Q: The target is brain fatty acid-binding protein: MVEAFCATWKLTESQNFDEYMKALGVGFATRQVGNVTKPTVIISQEGDRVVIRTQSTFKNTEISFHLGEEFDETTADDRNCKSVVSLDGDKLVHVQKWDGKETNFVREIKDGKMIMTLTFGDVVAVRHYEKA
The starting design is an 88-residue minibinder: GPKLDVFIKKVAENDYSVTVYFNGKELVKLSGVKSVETYYMEKTNIILYVILEENKYTLVLFSKIKKKAEVYEVDGGKEESITYYENN

The two are predicted to dock like this:
């Protein structure tokens, strides 16, 4: 199930990501970097632990977790979150909670591509990844 | 028209010195720079320079159309900025 997500992924297309970041309160300068960056996302398993590494020239992050178990996450935009990543059918759902707020990323595989849908309140962004 | 000059000097492996001028005025002088990336933002006709240091980065946004340069320093999610205009 999670094995379908285990690959090296490269961002190829992004819709509404600036508005998503703006809604999160990300500053103008940081949003410009987010808007031009095409990160590589590496998803892997180490035993029953899942690891997601996001790599770019400007910032690298890594999270490591067991599905369904809450963990501490410091995001690229410097939020300190309590996060849970779980499987919902064929979808990999990542929920971040901080300061009484919540955002989620839903990853799914369609035609060999990974589609990530990011939601914060009424704001929805979609980012498309292809295998590197 | 307004002019942005970017000078990059390699000091050592992964160690650069960067100086940026807007119309001859020094905006930025940084050492210990890991990389400089340049982007052209087609919708706004802005040239974006991203200057990466060890724990922070500096953005320089240049608009020939709007006759300005903006400098942002981003450190730990906090942003500070200064806007420079061509003598207007």
């Amino acid at each position: 199930m999670v094995e379908a997500f285990c690959a090296t992924w490269k961002l190829t297309e992004s819709q509404n990501f600036d508005e998503y970041m703006k809604a999160l309160g990300v500053g103008f300068a940081t949003r410009q970097v987010g808007n031009v960056t095409k990160p590589t996302v590496i998803i892997s398993q180490e035993g029953d632990r899942v690891v997601i590494r996001t790599q770019s020239t400007f910032k690298n992050t890594e999270i490591s977790f067991h599905l369904g178990e809450e963990f501490d996450e410091t995001t690229a935009d410097d939020r300190n979150c309590k996060s849970v990543v779980s499987l919902d059918g064929d979808k990999l759902v990542h929920v971040q909670k901080w300061d009484g707020k919540e955002t989620n990323f839903v990853r799914e595989i369609k035609d060999g591509k990974m589609i990530m849908t990011l939601t914060f309140g009424d704001v929805v962004a979609v980012r498309h990844y292809e295998k590197a | 028209g307004p002019k942005l000059d970017v000078f990059i000097k390699k000091v050592a492996e992964n160690d650069y010195s960067v100086t940026v001028y807007f119309n001859g005025k020094e905006l930025v002088k940084l050492s210990g720079v890991k990389s400089v990336e340049t982007y052209y933002m087609e919708k706004t006709n802005i040239i974006l320079y991203v200057i990466l240091e060890e724990n922070k980065y500096t953005l320089v946004l240049f608009s020939k159309i709007k006759k300005k340069a903006e400098v942002y320093e981003v450190d730990g999610g906090k942003e500070e900025s200064i806007t420079y205009y061509e003598n207007n």
Where do they meet?

A: The binder's strands lie against a largely helical stretch of the target, from Gly27 to Val36, and a loop carrying Thr57 and Phe58. Much of this surface is hydrophobic, notably Phe28, Ala29, Val33, Val36 and Phe58. All structures and binding outcomes here are computed predictions rather than measurements. Each step makes one swap in the baseline, the best design so far, and is judged against it.

Q: What's the binding verdict on Y39A, in strand 4?

A: No real change is predicted, so the baseline stays. Tyr39 rests against the target's Val36 and Phe58, while alanine reaches only Val36. The ring's contact with Phe58 seems to add little in this design.

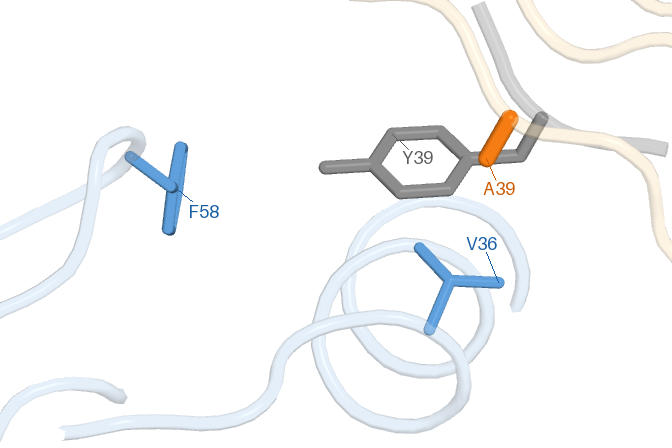
Y39A beside target Val36 and Phe58, with the old side chain in gray, the new one in orange and target residues in blue. Throughout, dashed lines are the polar contacts of just the one model drawn; the text counts only contacts that most of the models share.

Q: Does the E79H variant lose affinity for the target?

A: Yes, it is predicted to. Glu79, in strand 8, touches the target's Gly27 and Ala29 and hydrogen-bonds to the backbone of Phe28, Ala29 and Thr30, as well as to the Thr30 side chain. With histidine, the binder has no reliable placement. A carboxylate suits the exposed backbone NH groups at the start of a helix, and histidine probably cannot engage them as well.

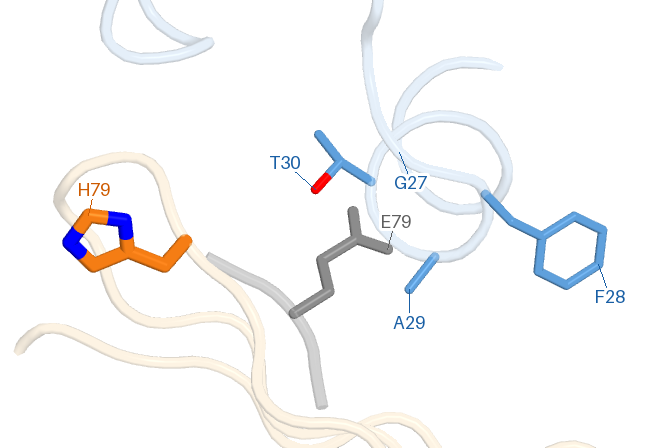
E79H laid onto the baseline's pose, with target Gly27, Phe28, Ala29 and Thr30.

Q: Good or bad for binding: L59Y, in strand 6?

A: Bad, by prediction. Leu59 sits against Ala29 and Val33 on the target's helix, and tyrosine leaves the docking uncertain. Its long, rigid ring may be too bulky for that space.

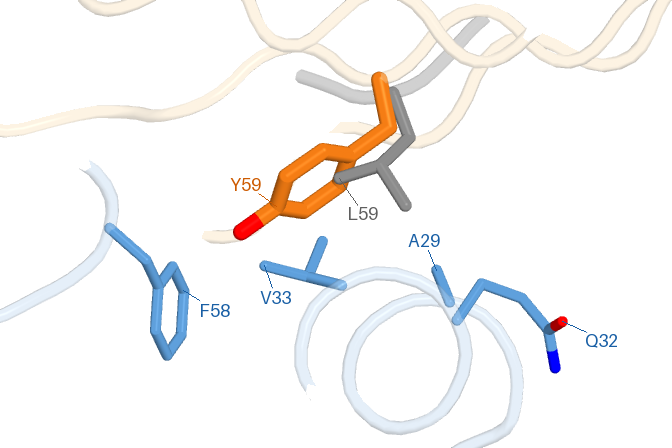
L59Y with target Ala29, Gln32, Val33 and Phe58.

Q: Does L52R, in strand 5, tend to improve or spoil binding?

A: It is expected to spoil it. Leu52 leans on the target's Phe58, whereas the arginine variant gives no dependable complex. A long, charged side chain is plausibly a poorer neighbor for this ring than compact, nonpolar leucine.

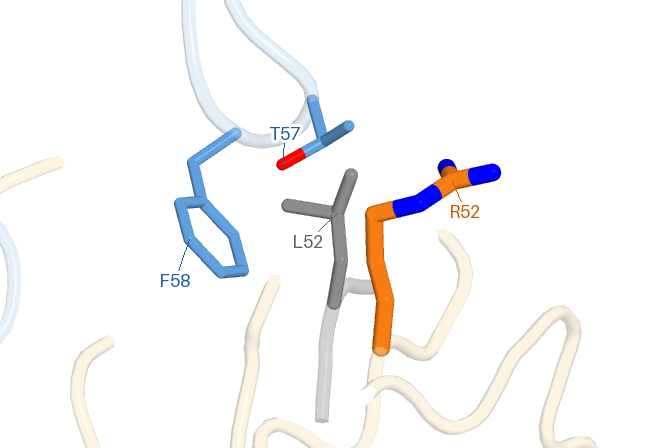
L52R next to target Thr57 and Phe58.

Q: What's the verdict on Y72V, in strand 7?

A: Unfavorable: weaker predicted binding. Tyr72 covers the target's Phe28 and Ala29, and with valine it is unclear how the proteins meet. Valine is hydrophobic too, but probably lacks the reach and broad face of the ring.

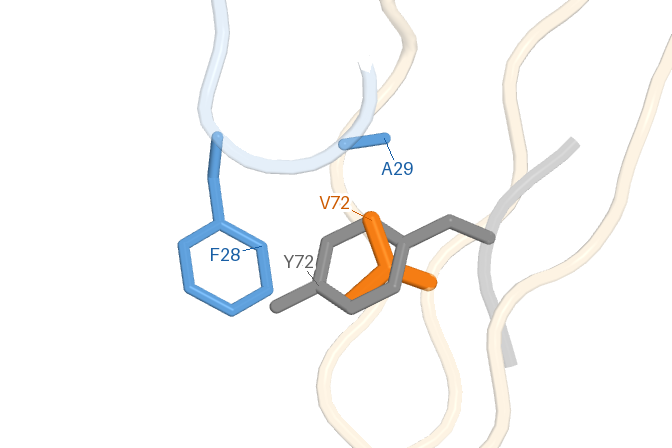
Y72V alongside target Phe28 and Ala29.

Q: Does the L59Q variant lose affinity?

A: No, predicted affinity is about the same, and the baseline keeps leucine. Glutamine gives up the contact with the target's Val33, but still touches Ala29 and forms a hydrogen bond to its backbone. That bond may offset the lost packing.

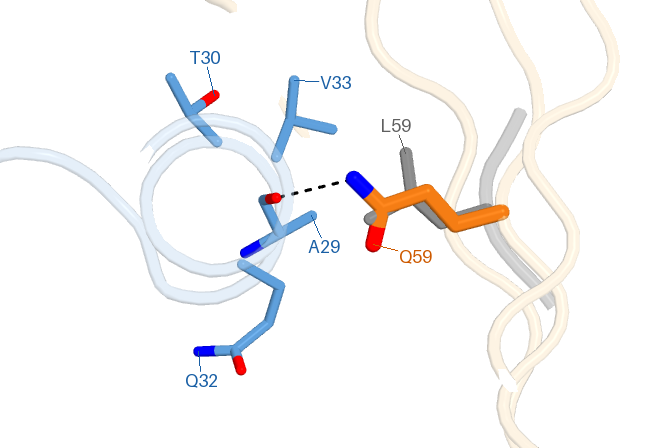
L59Q with target Ala29, Thr30, Gln32 and Val33.

Q: Good or bad for binding: V50L, in strand 5?

A: Good, with a large predicted gain, and this becomes the baseline. Like valine, leucine contacts the target's Val33 and Phe58, but its extra carbon may fill the space between helix and loop more snugly.

Other binder residues adjust as well. Tyr39 gains a hydrogen bond to target Thr57, Met41 meets target Val36, and Tyr57 reaches target Phe58, while Glu37 and Tyr39 leave that ring. Some of the benefit may come through this rearrangement.

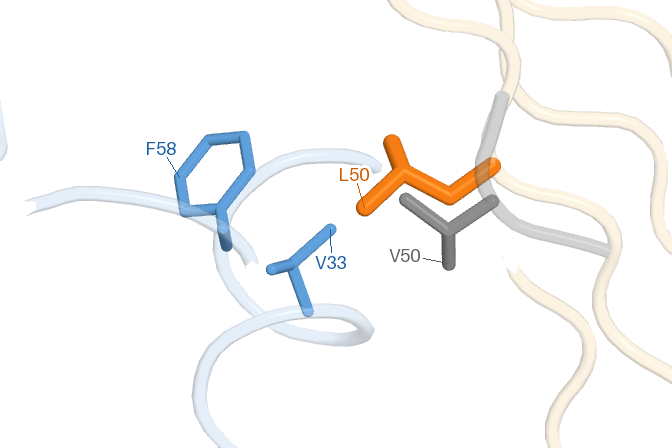
V50L beside target Val33 and Phe58.

Q: Does E79M tend to improve or spoil binding?

A: It spoils predicted binding severely. Glutamate's hydrogen bonds to the target's Phe28, Ala29 and Thr30 give way to a complex too uncertain to interpret. Methionine has similar reach but no carboxylate, which suggests that length alone is not enough here.

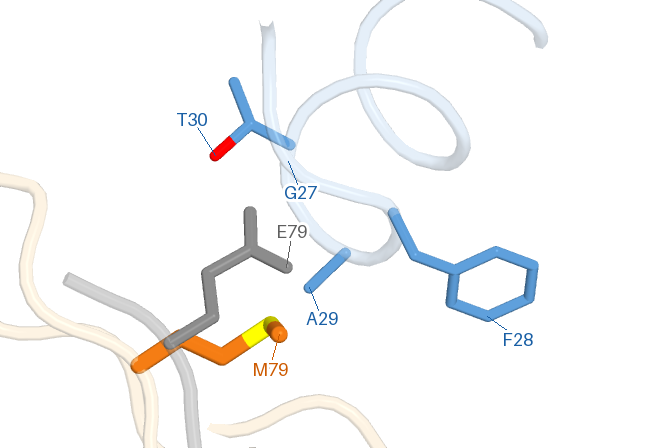
E79M with target Gly27, Phe28, Ala29 and Thr30.

Q: What's the binding verdict on L27I, in strand 3?

A: Favorable: stronger predicted binding, so Ile27 joins Leu50 in the baseline. Neither leucine nor isoleucine makes lasting contact with the target here, so the contacts don't explain the gain. Isoleucine generally suits strands and might steady the binder's sheet, but that is conjecture.

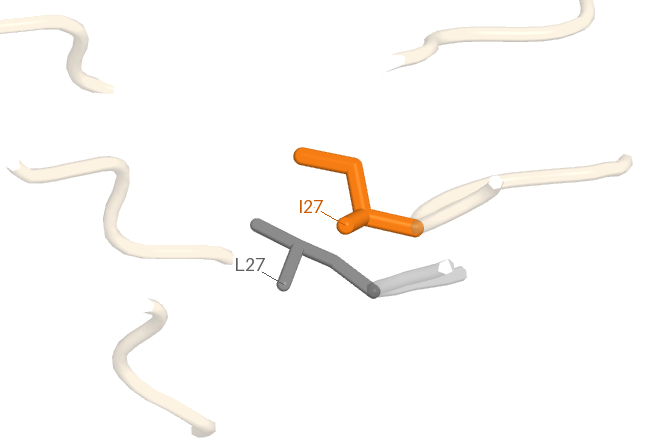
L27I, with no target residue near enough to be drawn.

Q: Does the Y72S variant lose affinity?

A: Yes, the predicted loss is large. Tyrosine lies against the target's Phe28 and Ala29, while the serine variant cannot be placed with confidence. Small, polar serine would probably leave that hydrophobic patch uncovered.

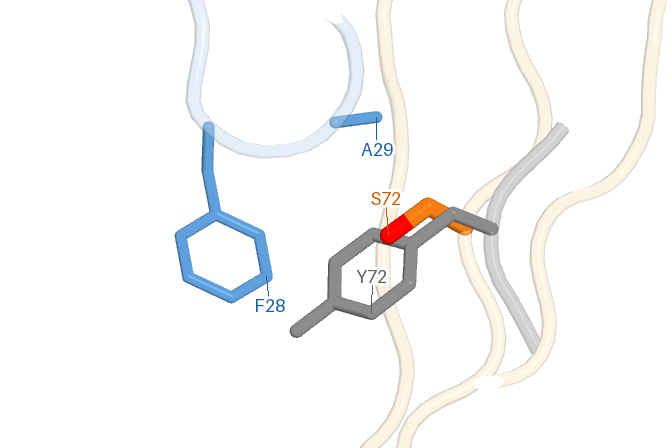
Y72S next to target Phe28 and Ala29.

Q: Good or bad for binding: L59K?

A: Very bad, as modeled. Leucine fits against the target's Ala29 and Val33, but no trustworthy arrangement emerges with lysine. Since neutral glutamine is tolerated in the starting design, the likely trouble is burying a charge, more than polarity itself.

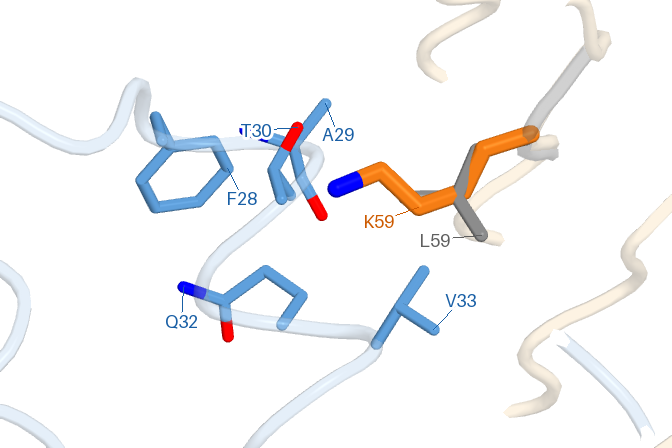
L59K laid onto the baseline's pose, with target Phe28, Ala29, Thr30, Gln32 and Val33.

Q: Does Y39Q tend to improve or spoil binding?

A: It is predicted to spoil it badly. In this baseline Tyr39 touches the target's Val36 and hydrogen-bonds to Thr57, and glutamine leaves the binder's position in doubt. Alanine's neutral result belongs to the starting design, which lacks that bond. Tyrosine may matter more once Leu50 is present, or a polar amide may suit Val36 less than a methyl group does.

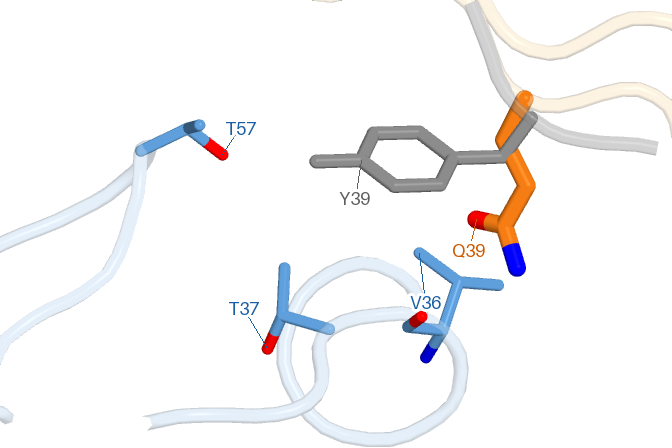
Y39Q laid onto the baseline's pose, with target Val36, Thr37 and Thr57.

Q: What's the verdict on L52W?

A: Unfavorable: weaker computed binding. Leucine nestles against the target's Phe58, but tryptophan only grazes it. The binder's Glu37 gains a hydrogen bond to target Thr57, without rescuing the result. Taken with arginine, this suggests that position 52 needs a particular size and shape, and that hydrophobicity alone won't do.

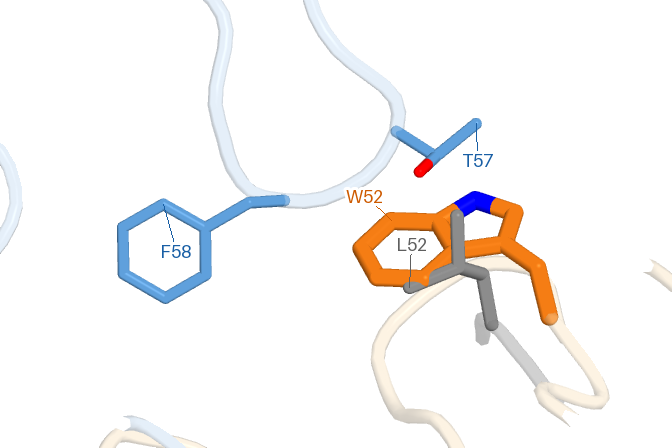
L52W beside target Thr57 and Phe58.

Q: Does Y57F, in strand 6, cost the binder affinity?

A: No, it gains predicted affinity, and the swap enters the baseline. The binder's Tyr57 hydrogen-bonds to target Thr30 and contacts Val33 and Phe58. Phenylalanine keeps the hydrophobic contacts and simply rests against Thr30. The hydroxyl's bond may not repay the cost of taking that group out of water, or the ring may settle better without it.

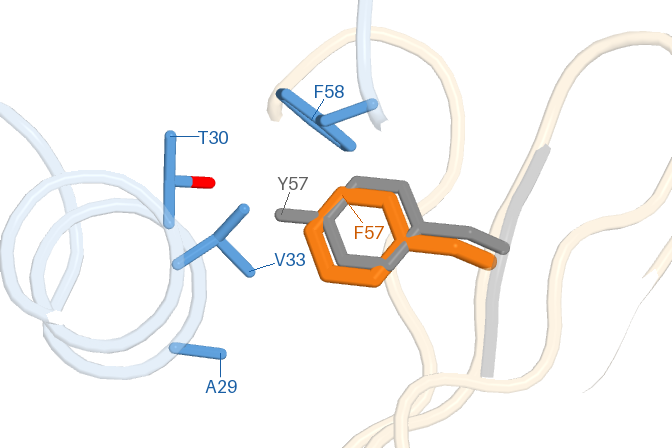
Y57F with target Ala29, Thr30, Val33 and Phe58.

Q: Good or bad for binding: Y72K?

A: Bad, by a wide predicted margin. Lysine still touches the target's Phe28 and Ala29, but contacts slip elsewhere. The binder's Tyr39 loses its hydrogen bond to target Thr57, Leu50 parts from target Phe58, and Glu79 loses its bond to the target's Thr30 side chain. The ring at 72 may help seat the whole interface in a way a flexible chain cannot.

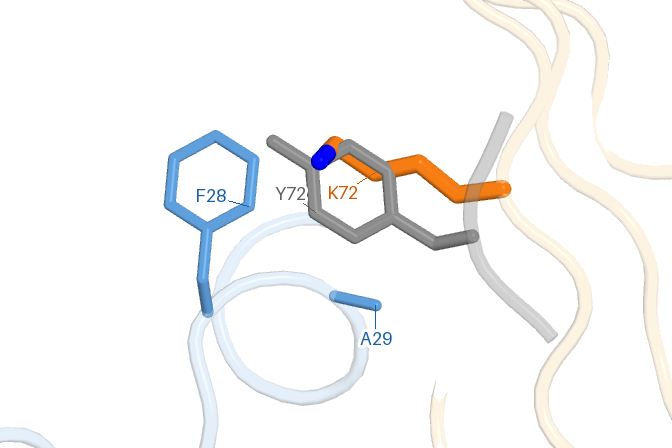
Y72K alongside target Phe28 and Ala29.

Q: Does E79W tend to improve or spoil binding?

A: It is expected to spoil it greatly. Tryptophan holds no consistent contact with the target, so glutamate's hydrogen bonds to the helix are gone. The binder's Leu52 now touches target Thr57, but Tyr39 loses its bond to that residue and Leu50 leaves target Phe58. As with histidine and methionine, the missing carboxylate is the likely cause.

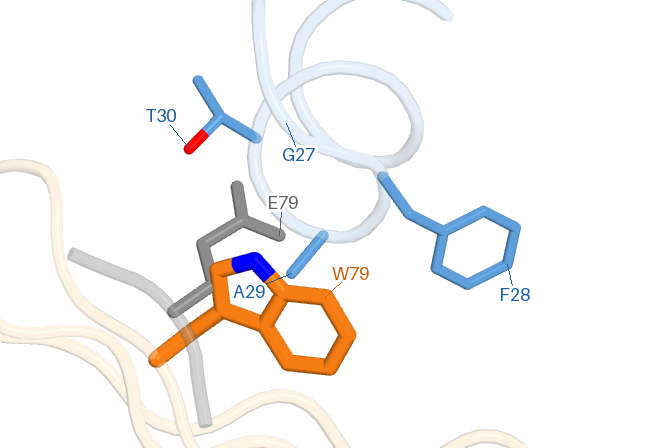
E79W with target Gly27, Phe28, Ala29 and Thr30.

Q: What's the binding verdict on S17D, in strand 2?

A: Indifferent: no real predicted change, and the baseline keeps serine. Neither residue engages the target in any sustained way, so the added charge probably has little to act on.

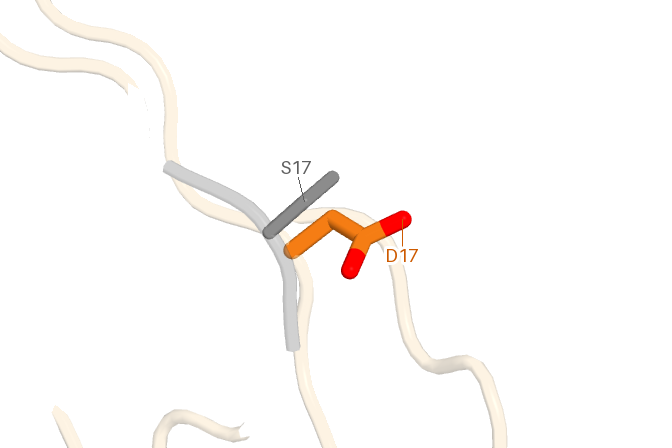
S17D, with no target residue close enough to be shown.

Q: Which design comes out best overall?

A: The one carrying V50L, L27I and Y57F. It is predicted to bind far better than the start, and its interface is modeled with confidence. Its sequence is: GPKLDVFIKKVAENDYSVTVYFNGKEIVKLSGVKSVETYYMEKTNIILYLILEENKFTLVLFSKIKKKAEVYEVDGGKEESITYYENN

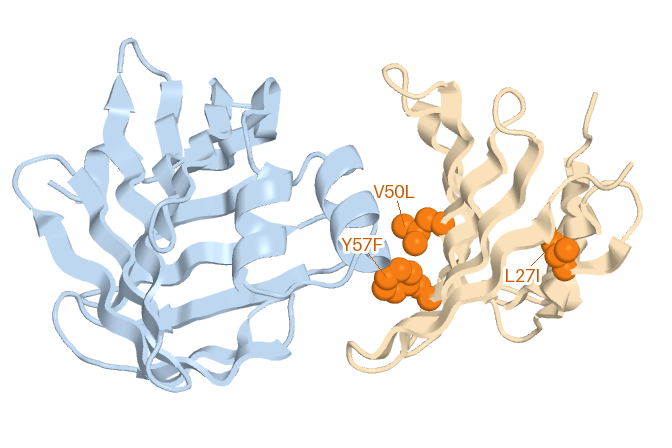
The whole final complex, with the target in pale blue, the binder in pale orange and the changed side chains Ile27, Leu50 and Phe57 as orange spheres.

Q: So what does this target want from a binder?

A: The predictions favor a closely fitted hydrophobic center. The binder's Leu50 and Phe57 both contact target Val33 and Phe58, and they outperform valine and tyrosine respectively. Leu52 adds to the cover on target Phe58, and Leu59 meets target Ala29 and Val33, with glutamine tolerated there in the starting design. Leu48 lies against target Gln32 and Val36, and Leu61 against target Phe28, though no swap tests either.

Around that center, they favor Glu79 to hydrogen-bond to the start of the target's helix, and the broad ring of Tyr72 over target Phe28 and Ala29. With Leu50 in place, they also favor Tyr39, linking target Val36 and Thr57. Away from the interface, isoleucine is preferred at binder position 27, for reasons that remain unclear.

They argue against giving up the carboxylate at 79, putting small or flexible side chains at 72, using glutamine at 39, and placing positive charges or bulky rings at 52 or 59.